The target is UPF0235 protein GH146_00215.

Target sequence: MRLQETAQGVVLDVYVKPNSKEFRLELDEGELVVLCREAPVKGKVNKELLKKFSRLFGRKVELVSGFTSRQKKFLISDIEVDEVNRILASASNTR

Starting nanobody, numbered sequentially along the chain: QVQLQESGGGLVQAGGSLRLSCAASERTSRFGAMGWFRQGPGKEREFAAAIRMSDGSTYYADSVKGRFTISRDNDKNTVYLQMNSLKPDDTAVYYCAAPVLFAYGSHSNPRVYPYWGQGTQVTVSS

Co-folded model of the target and the binder:
């Protein structure tokens, strides 16, 4: 499940590629793939993702699963699925 | 830009069949799903069918279940809606739509779809 609406907000599933040249969002087979600049050590990838997603969605973002895994789930607080899809559509159209 | 283009609409007698097509300007695998909505005269846009692109799972409104079949051809970046046993109440403009990411509990809500086609008219006569 890629997006799940909850009482607190929306849970977003991502697959992470660390050690990338730039931070970038990609869509592959209906999956959100996130290229992160940080190495996958000492929680650096998680910190990068939390910072970037908070800025992208304008909401509080928490990592809720996958702390040590490339497959991660984030809770984006106080947002609805339609707004998440609109923001992602706008971000993917920048190319 | 993402562009969706419907085709295959027309006039058909009750009991007849039509097949709608939706061609996407990008690979359909980049979307979490693709779906069909319809808007009848004086009505709000309502969900008809969706297909999840990751595993091919299909979802139908109760009003069309058993009569409509959604399918895809990823090589042609196209999704189809086969409509059988058509009724006058099926008269509507049919819209193709796609989300960025699939949301199972919300897939019937048109608000969660940022991408829409222009629509194709289906008219079912008595």
């Amino acid at each position: 499940m890629r997006l799940q609406e909850t009482a607190q907000g929306v849970v977003l599933d991502v697959y992470v590629k660390p050690n990338s040249k730039e931070f970038r969002l990609e869509l592959d087979e209906g999956e959100l793939v996130v290229l992160c600049r940080e190495a996958p050590v000492k929680g650096k990838v998680n910190k990068e993702l939390l910072k970037k997603f908070s800025r992208l969605f304008g909401r509080k973002v928490e990592l809720v699963s996958g702390f040590t895994s490339r497959q991660k789930k984030f809770l984006i607080s106080d947002i609805e699925v339609d707004e998440v899809n609109r923001i992602l559509a706008s971000a993917s159209n920048t190319r | 830009q993402v562009q969706l283009q419907e085709s295959g609409g027309g006039l058909v007698q009750a009991g007849g069949s039509l097949r709608l097509s939706c061609a996407a300007s990008e690979r359909t695998s980049r979307f979490g799903a693709m779906g069909w909505f319809r808007q009848g005269p004086g009505k709000e846009r309502e969900f008809a069918a969706a297909i999840r692109m990751s595993d091919g799972s299909t979802y139908y409104a109760d009003s069309v279940k058993g009569r409509f079949t959604i399918s895809r051809d990823n090589d042609k970046n196209t999704v189809y809606l086969q409509m059988n046993s058509l009724k006058p109440d099926d008269t509507a403009v049919y819209y193709c739509a796609a989300p960025v990411l699939f949301a199972y509990g919300s897939h019937s809500n048109p608000r969660v779809y940022p991408y829409w086609g222009q629509g194709t008219q289906v008219t079912v006569s008595s």

All structures here are computer models, so every effect on binding is a prediction rather than a measurement.

## Design 1: F31L and R111F

Editing the starting nanobody, our first reference, with F31L in CDR1 and R111F in CDR3 is predicted to weaken binding. In the reference, F31 only grazes target G30, while R111 rests against target D82. Phenylalanine removes a positive charge beside that acid, a plausible cost. However, the variant cannot be placed on the target with confidence, and neither edit is tested alone.

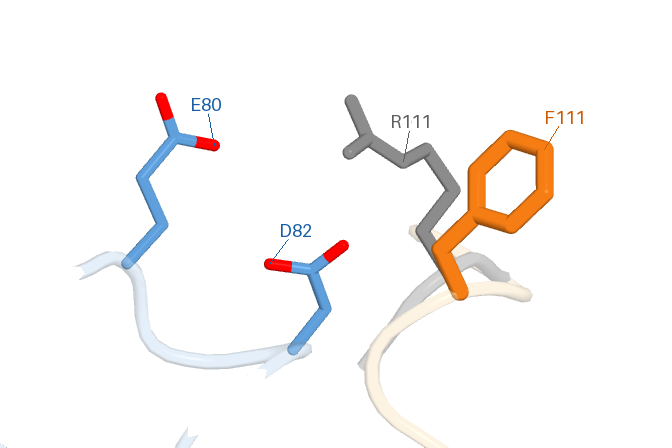
R111F near target E80 and D82, with the old side chain in gray, the new one in orange and target residues in blue. Here and below, any dashes link polar atoms that lie close in one sampled model; the text goes by what most predictions agree on, which may be fewer bonds.

## Design 2: S29Y and V100L

With S29Y in CDR1 and V100L in CDR3, predicted affinity falls sharply. The backbone of S29 hydrogen-bonds to the backbone of target E29 and G30. V100 sits against target L27, L88 and A89, and its backbone bonds to target N85. Both replacements are larger and could crowd these contacts, though no reliable pose emerges to show it.

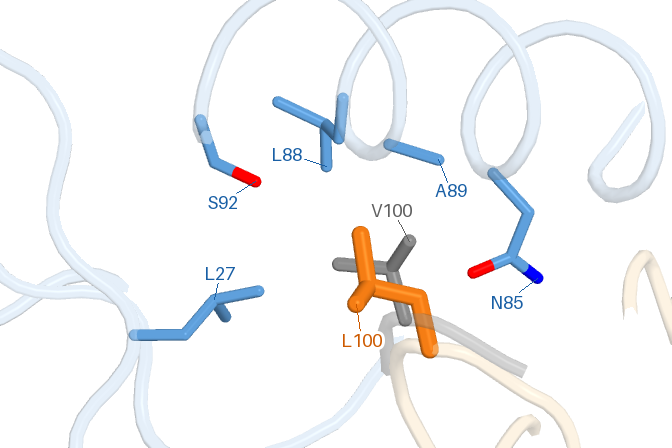
V100L among target L27, N85, L88, A89 and S92.

## Design 3: R27D and G32T

The CDR1 pair R27D and G32T comes out far behind in the prediction. Binder R27 has no lasting target contact, and G32 just brushes target G30. The variant's position is uncertain, so contacts offer no explanation. Aspartate might be repelled by the target's acidic D28 and E29, or threonine might restrict a loop that glycine leaves flexible.

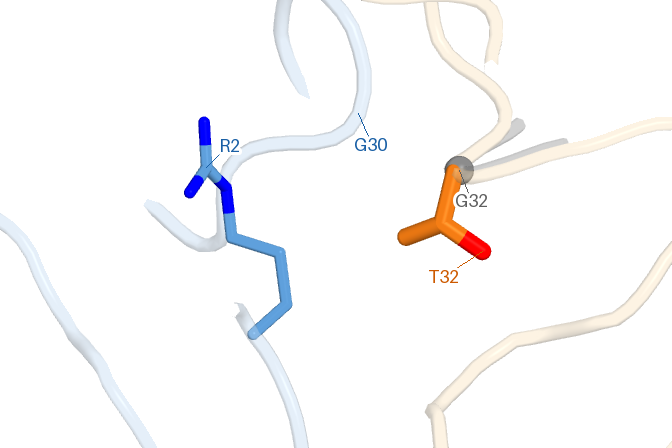
G32T near target R2 and G30, with the variant overlaid on the reference pose.

## Design 4: G32N

G32N alone is predicted to bind more weakly than the reference. It adds a polar side chain where glycine hardly reaches target G30. Without a dependable model of the complex, we cannot tell whether the amide finds a partner.

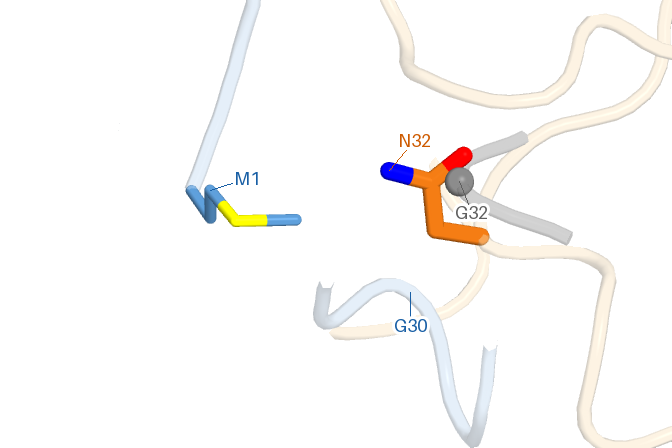
G32N beside target M1 and G30.

## Design 5: R52T and V112T

Combining R52T in CDR2 with V112T in CDR3 is predicted to strengthen binding. Binder R52 lies close to target R2, putting two positive charges together, whereas T52 makes no steady contact. T112, similar in shape to valine, still leans on target V81 and D82 and keeps the backbone hydrogen bond to target N85. Binder R30 loses its bond to target S92.

Relief of charge repulsion is the likeliest explanation, although the two edits are not separated. Both carry forward in the new reference.

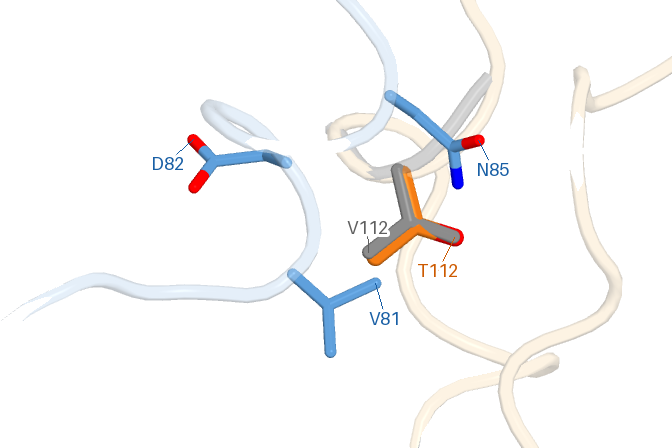
V112T against target V81, D82 and N85.

## Design 6: G32N

Adding G32N to this new reference makes predicted affinity fall steeply. Where glycine made only glancing contact, N32 lies against target G30 and hydrogen-bonds to the backbone of target M1. But binder S29 loses both its packing and its backbone bond with target E29. The new bond may come at the price of unsettling the rest of CDR1.

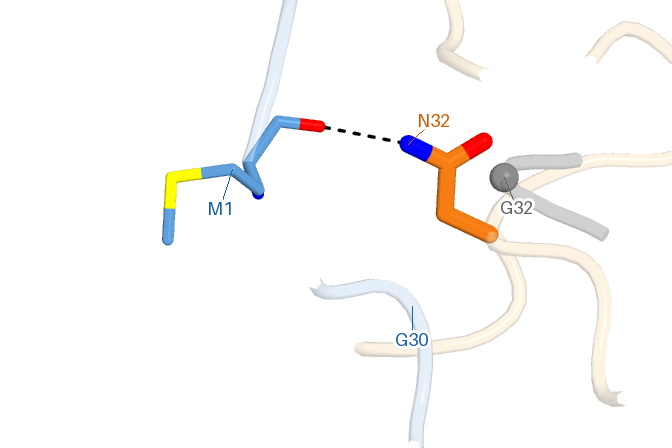
G32N with target M1 and G30.

## Design 7: A103P and P114A

Two CDR3 edits, A103P and P114A, are together predicted to weaken binding greatly. In the reference, A103 touches target V81, and P114 lies against N85 and A89 on the same target helix. Proline constrains the backbone, so adding one and removing another could reshape the loop. The variant yields no trustworthy pose to confirm this.

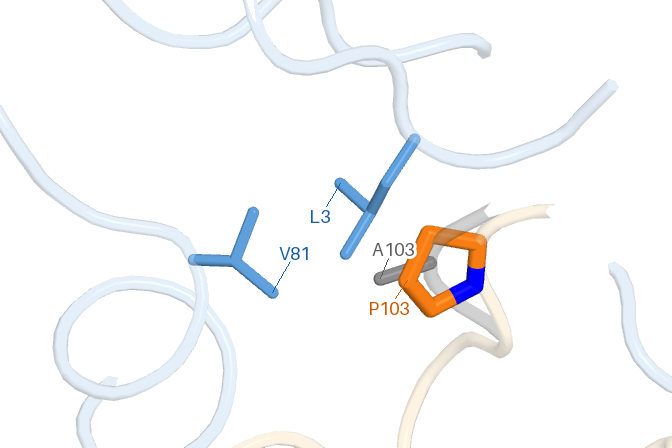
A103P near target L3 and V81.

## Design 8: S54D

S54D in CDR2 comes out ahead in the prediction. Serine barely reaches target E29, but aspartate forms a salt bridge with target R2. Binder T52 and Y59 also gain hydrogen bonds to that arginine. The added negative charge appears to hold R2 where several CDR2 side chains can meet it. This design becomes the reference, carrying R52T, S54D and V112T.

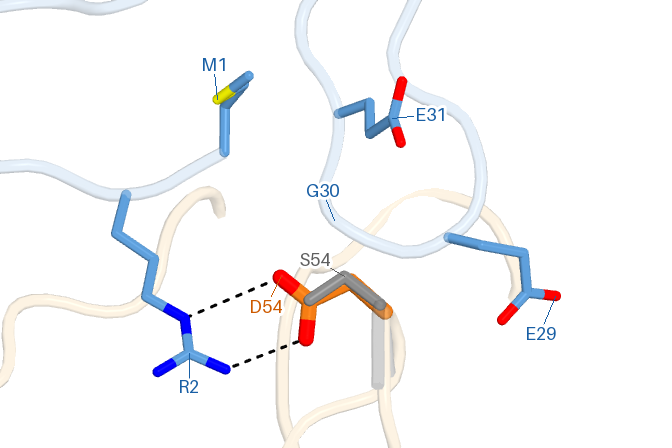
S54D with target M1, R2, E29, G30 and E31.

## Design 9: F31I and Y59F

Predicted affinity falls with F31I in CDR1 and Y59F in CDR2. Like phenylalanine, I31 only skims target L27 and G30. F59 lacks the hydroxyl of tyrosine and no longer bonds to target R2, which also loses its hydrogen bond with binder T52, its salt bridge with D55 and its packing with F102.

Binder L101 and Y104 gain contacts with target R2 and M1, respectively. The thinner polar network around R2 probably outweighs these gains, though F31I may contribute.

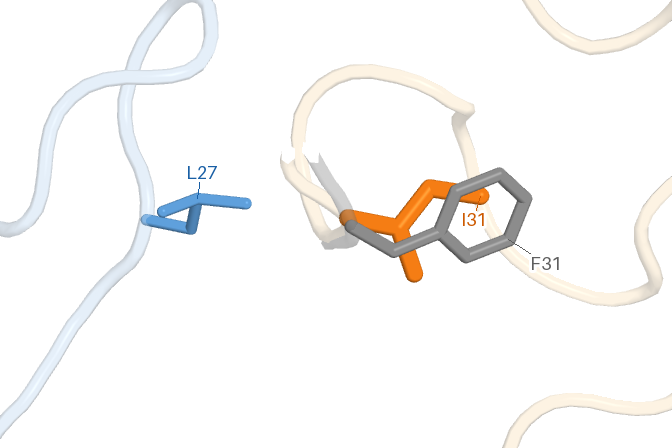
F31I beside target L27.

## Design 10: Y59W

The single edit Y59W is predicted to bind much more weakly. Tryptophan makes no stable target contact in place of tyrosine's bond to target R2, and binder T52 and D55 again lose their polar links to that arginine.

CDR1 rearranges too. S29 trades its backbone bond to target E29 for another hydrogen bond, binder R27 forms a salt bridge with E29, and R30 meets target L27. The wider disruption around R2 may matter more than the one bond lost at position 59.

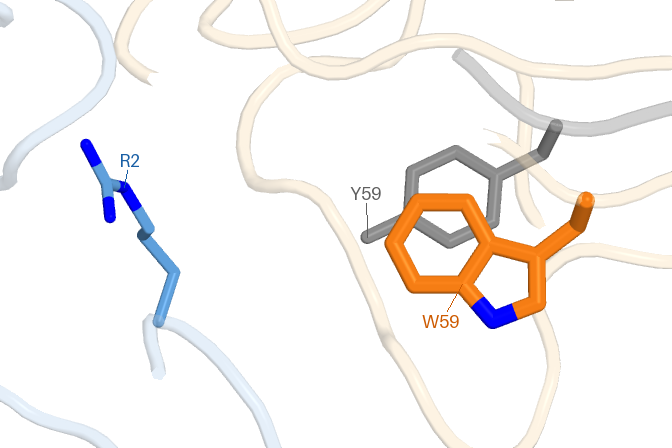
Y59W near target R2.

## Design 11: S57D

S57D in CDR2 leaves predicted affinity essentially unchanged. Serine and aspartate both sit at the edge of contact with target R2, and no salt bridge forms. A complementary charge seems to help only when it is well placed. The reference keeps S57.

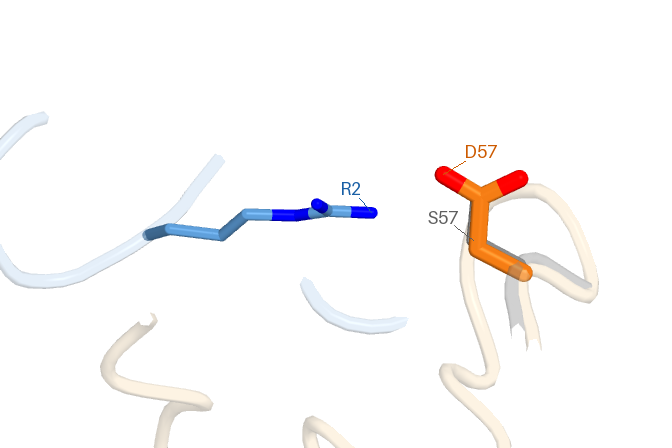
S57D near target R2.

## Design 12: V100M and A103G

With V100M and A103G in CDR3, the design comes out well behind in the prediction. The reference nestles V100 against target L27, L88 and A89, and A103 against target L3 and V81. Methionine is longer than valine, while glycine removes a methyl group and loosens the backbone. Either could spoil this hydrophobic fit, but the variant's placement is too uncertain to say.

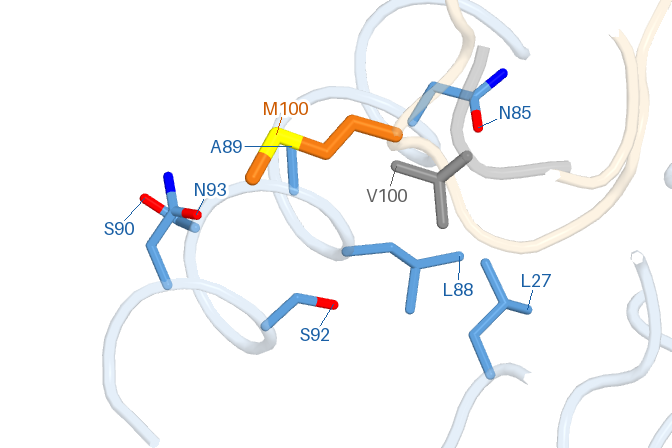
V100M, overlaid on the reference pose, with target L27, N85, L88, A89, S90, S92 and N93.

## Design 13: P114A

On its own, P114A is predicted to weaken binding substantially. The proline ring lies against target N85 and A89, whereas alanine scarcely touches A89. Further away, binder T52 and D55 lose their bonds to target R2, and S29 loses its backbone bond to target E29, although CDR1 picks up other links to E29 and G30. Proline probably both packs against the helix and steadies CDR3, helping to position the whole nanobody.

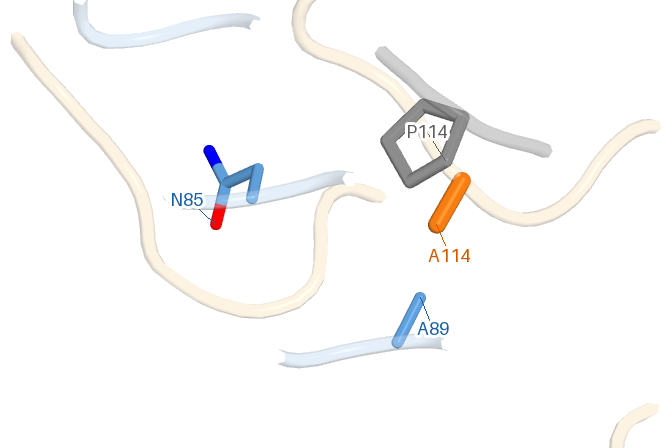
P114A next to target N85 and A89.

## Design 14: V100D

Predicted affinity drops heavily with V100D, and the model finds no convincing pose. Valine's neighbors on the target, L27, L88 and A89, are all nonpolar. Aspartate would have to shed water there without an opposite charge to pair with, a likely reason for the loss.

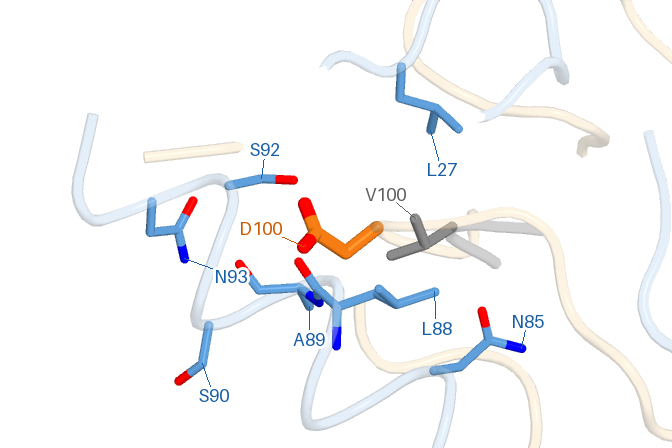
V100D, overlaid on the reference pose, with target L27, N85, L88, A89, S90, S92 and N93.

## Design 15: F31R

F31R in CDR1 is predicted to bind far more weakly. F31 makes only light contact with target L27 and G30, and the arginine variant has no well-defined pose, so contacts do not explain the result. Since the leucine and isoleucine designs also trailed in the prediction, albeit with second edits, the aromatic ring may support the loop's own shape.

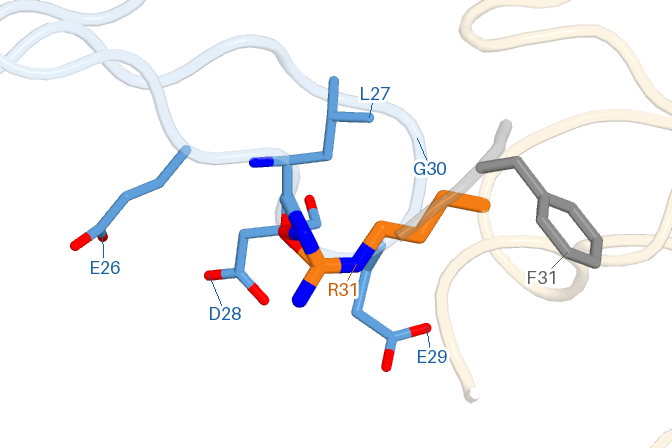
F31R beside target E26, L27, D28, E29 and G30.

## Design 16: G32N

G32N, now in a reference that includes S54D, is predicted to strengthen binding markedly. Glycine only brushed target L27 and G30, but N32 packs against G30 and hydrogen-bonds to the backbones of both target M1 and G30. Binder S29 replaces its backbone-to-backbone bond with a different bond to the backbone of target E29, and R30 gains packing and a salt bridge with E29. Binder Y59 loses its bond to target R2, and L101 its contact with target L88.

Only S54D distinguishes this sequence from design 6. By anchoring target R2, D54 may favor a pose in which asparagine fits while CDR1 stays engaged. An edit's predicted value can thus reverse as its surroundings change. G32N joins the reference.

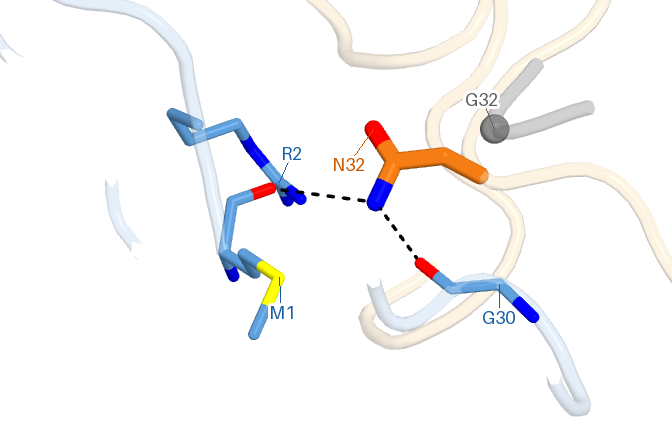
G32N with target M1, R2 and G30.

## Design 17: D54E

D54E comes out far behind in the prediction. Glutamate keeps the charge but hardly contacts target R2, and the salt bridge disappears. Binder R30 also loses its salt bridge to target E29, while T52 and A103 lose their packing on target R2 and L3, respectively. One extra methylene apparently puts the carboxylate out of position. The reference keeps D54.

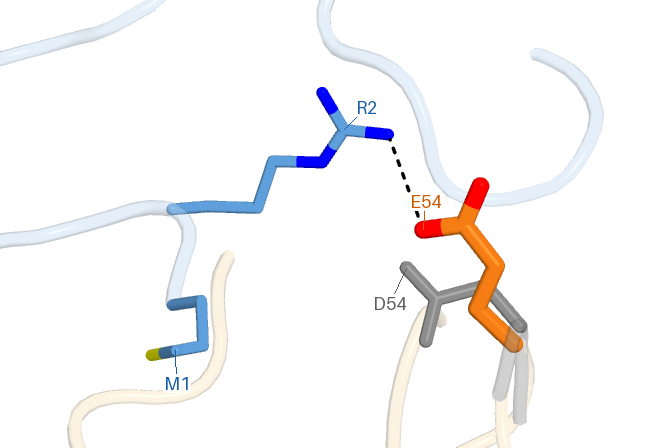
D54E near target M1 and R2.

## Design 18: V100M

With V100M alone, predicted affinity falls a long way. Methionine keeps the backbone bond to target N85 and the contact with A89, but touches target L27 instead of L88. In CDR1, S29 loses its bond to the backbone of target E29, and R30 loses its packing on E29 and its backbone bond to target G30. The longer side chain may nudge the nanobody enough to disturb CDR1, suggesting that size matters here alongside hydrophobicity.

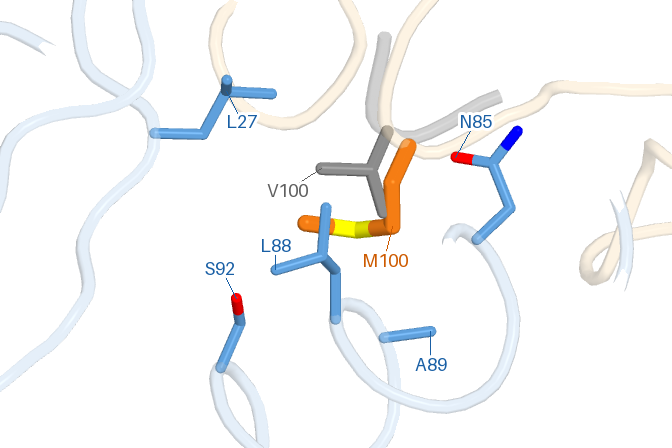
V100M among target L27, N85, L88, A89 and S92.

## What this target wants

The best overall is design 16, which carries G32N, R52T, S54D and V112T. Its interface is modeled with confidence, and it is predicted to bind much more tightly than the starting nanobody.

Final sequence: QVQLQESGGGLVQAGGSLRLSCAASERTSRFNAMGWFRQGPGKEREFAAAITMDDGSTYYADSVKGRFTISRDNDKNTVYLQMNSLKPDDTAVYYCAAPVLFAYGSHSNPRTYPYWGQGTQVTVSS

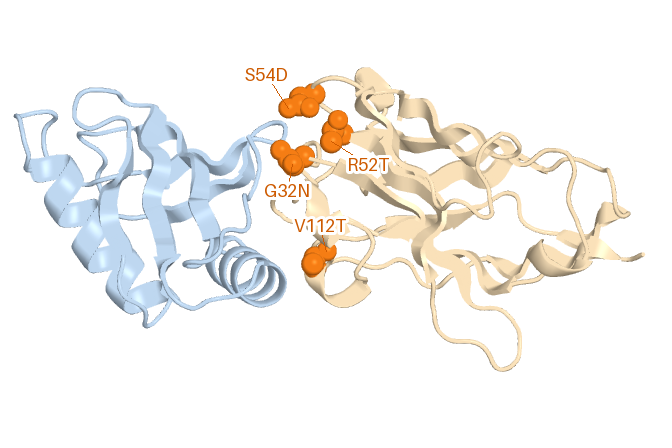
The final complex, with the target in pale blue, the binder in pale orange and side chains that differ from the start as orange spheres.

Along the target helix from V81 to A89, the predictions favor compact side chains in a well-shaped CDR3. Binder V100 and P114 supply close packing, and the backbones of V100, L101 and T112 bond to target N85. L101 and A103 cover target L3, F102 pairs with its backbone, and R111 forms a salt bridge with target D82.

Around target R2, they favor well-placed negative charge: aspartates at binder positions 54 and 55, with a small, neutral threonine at 52. At the target's E29–G30 loop, they favor polar partners in S29 and R30, plus N32 bridging to target M1 once D54 is present.

The predictions argue against longer or charged side chains at binder position 100, glutamate at 54, and replacing F31, Y59 or P114. A positive charge facing target R2 is probably also best avoided.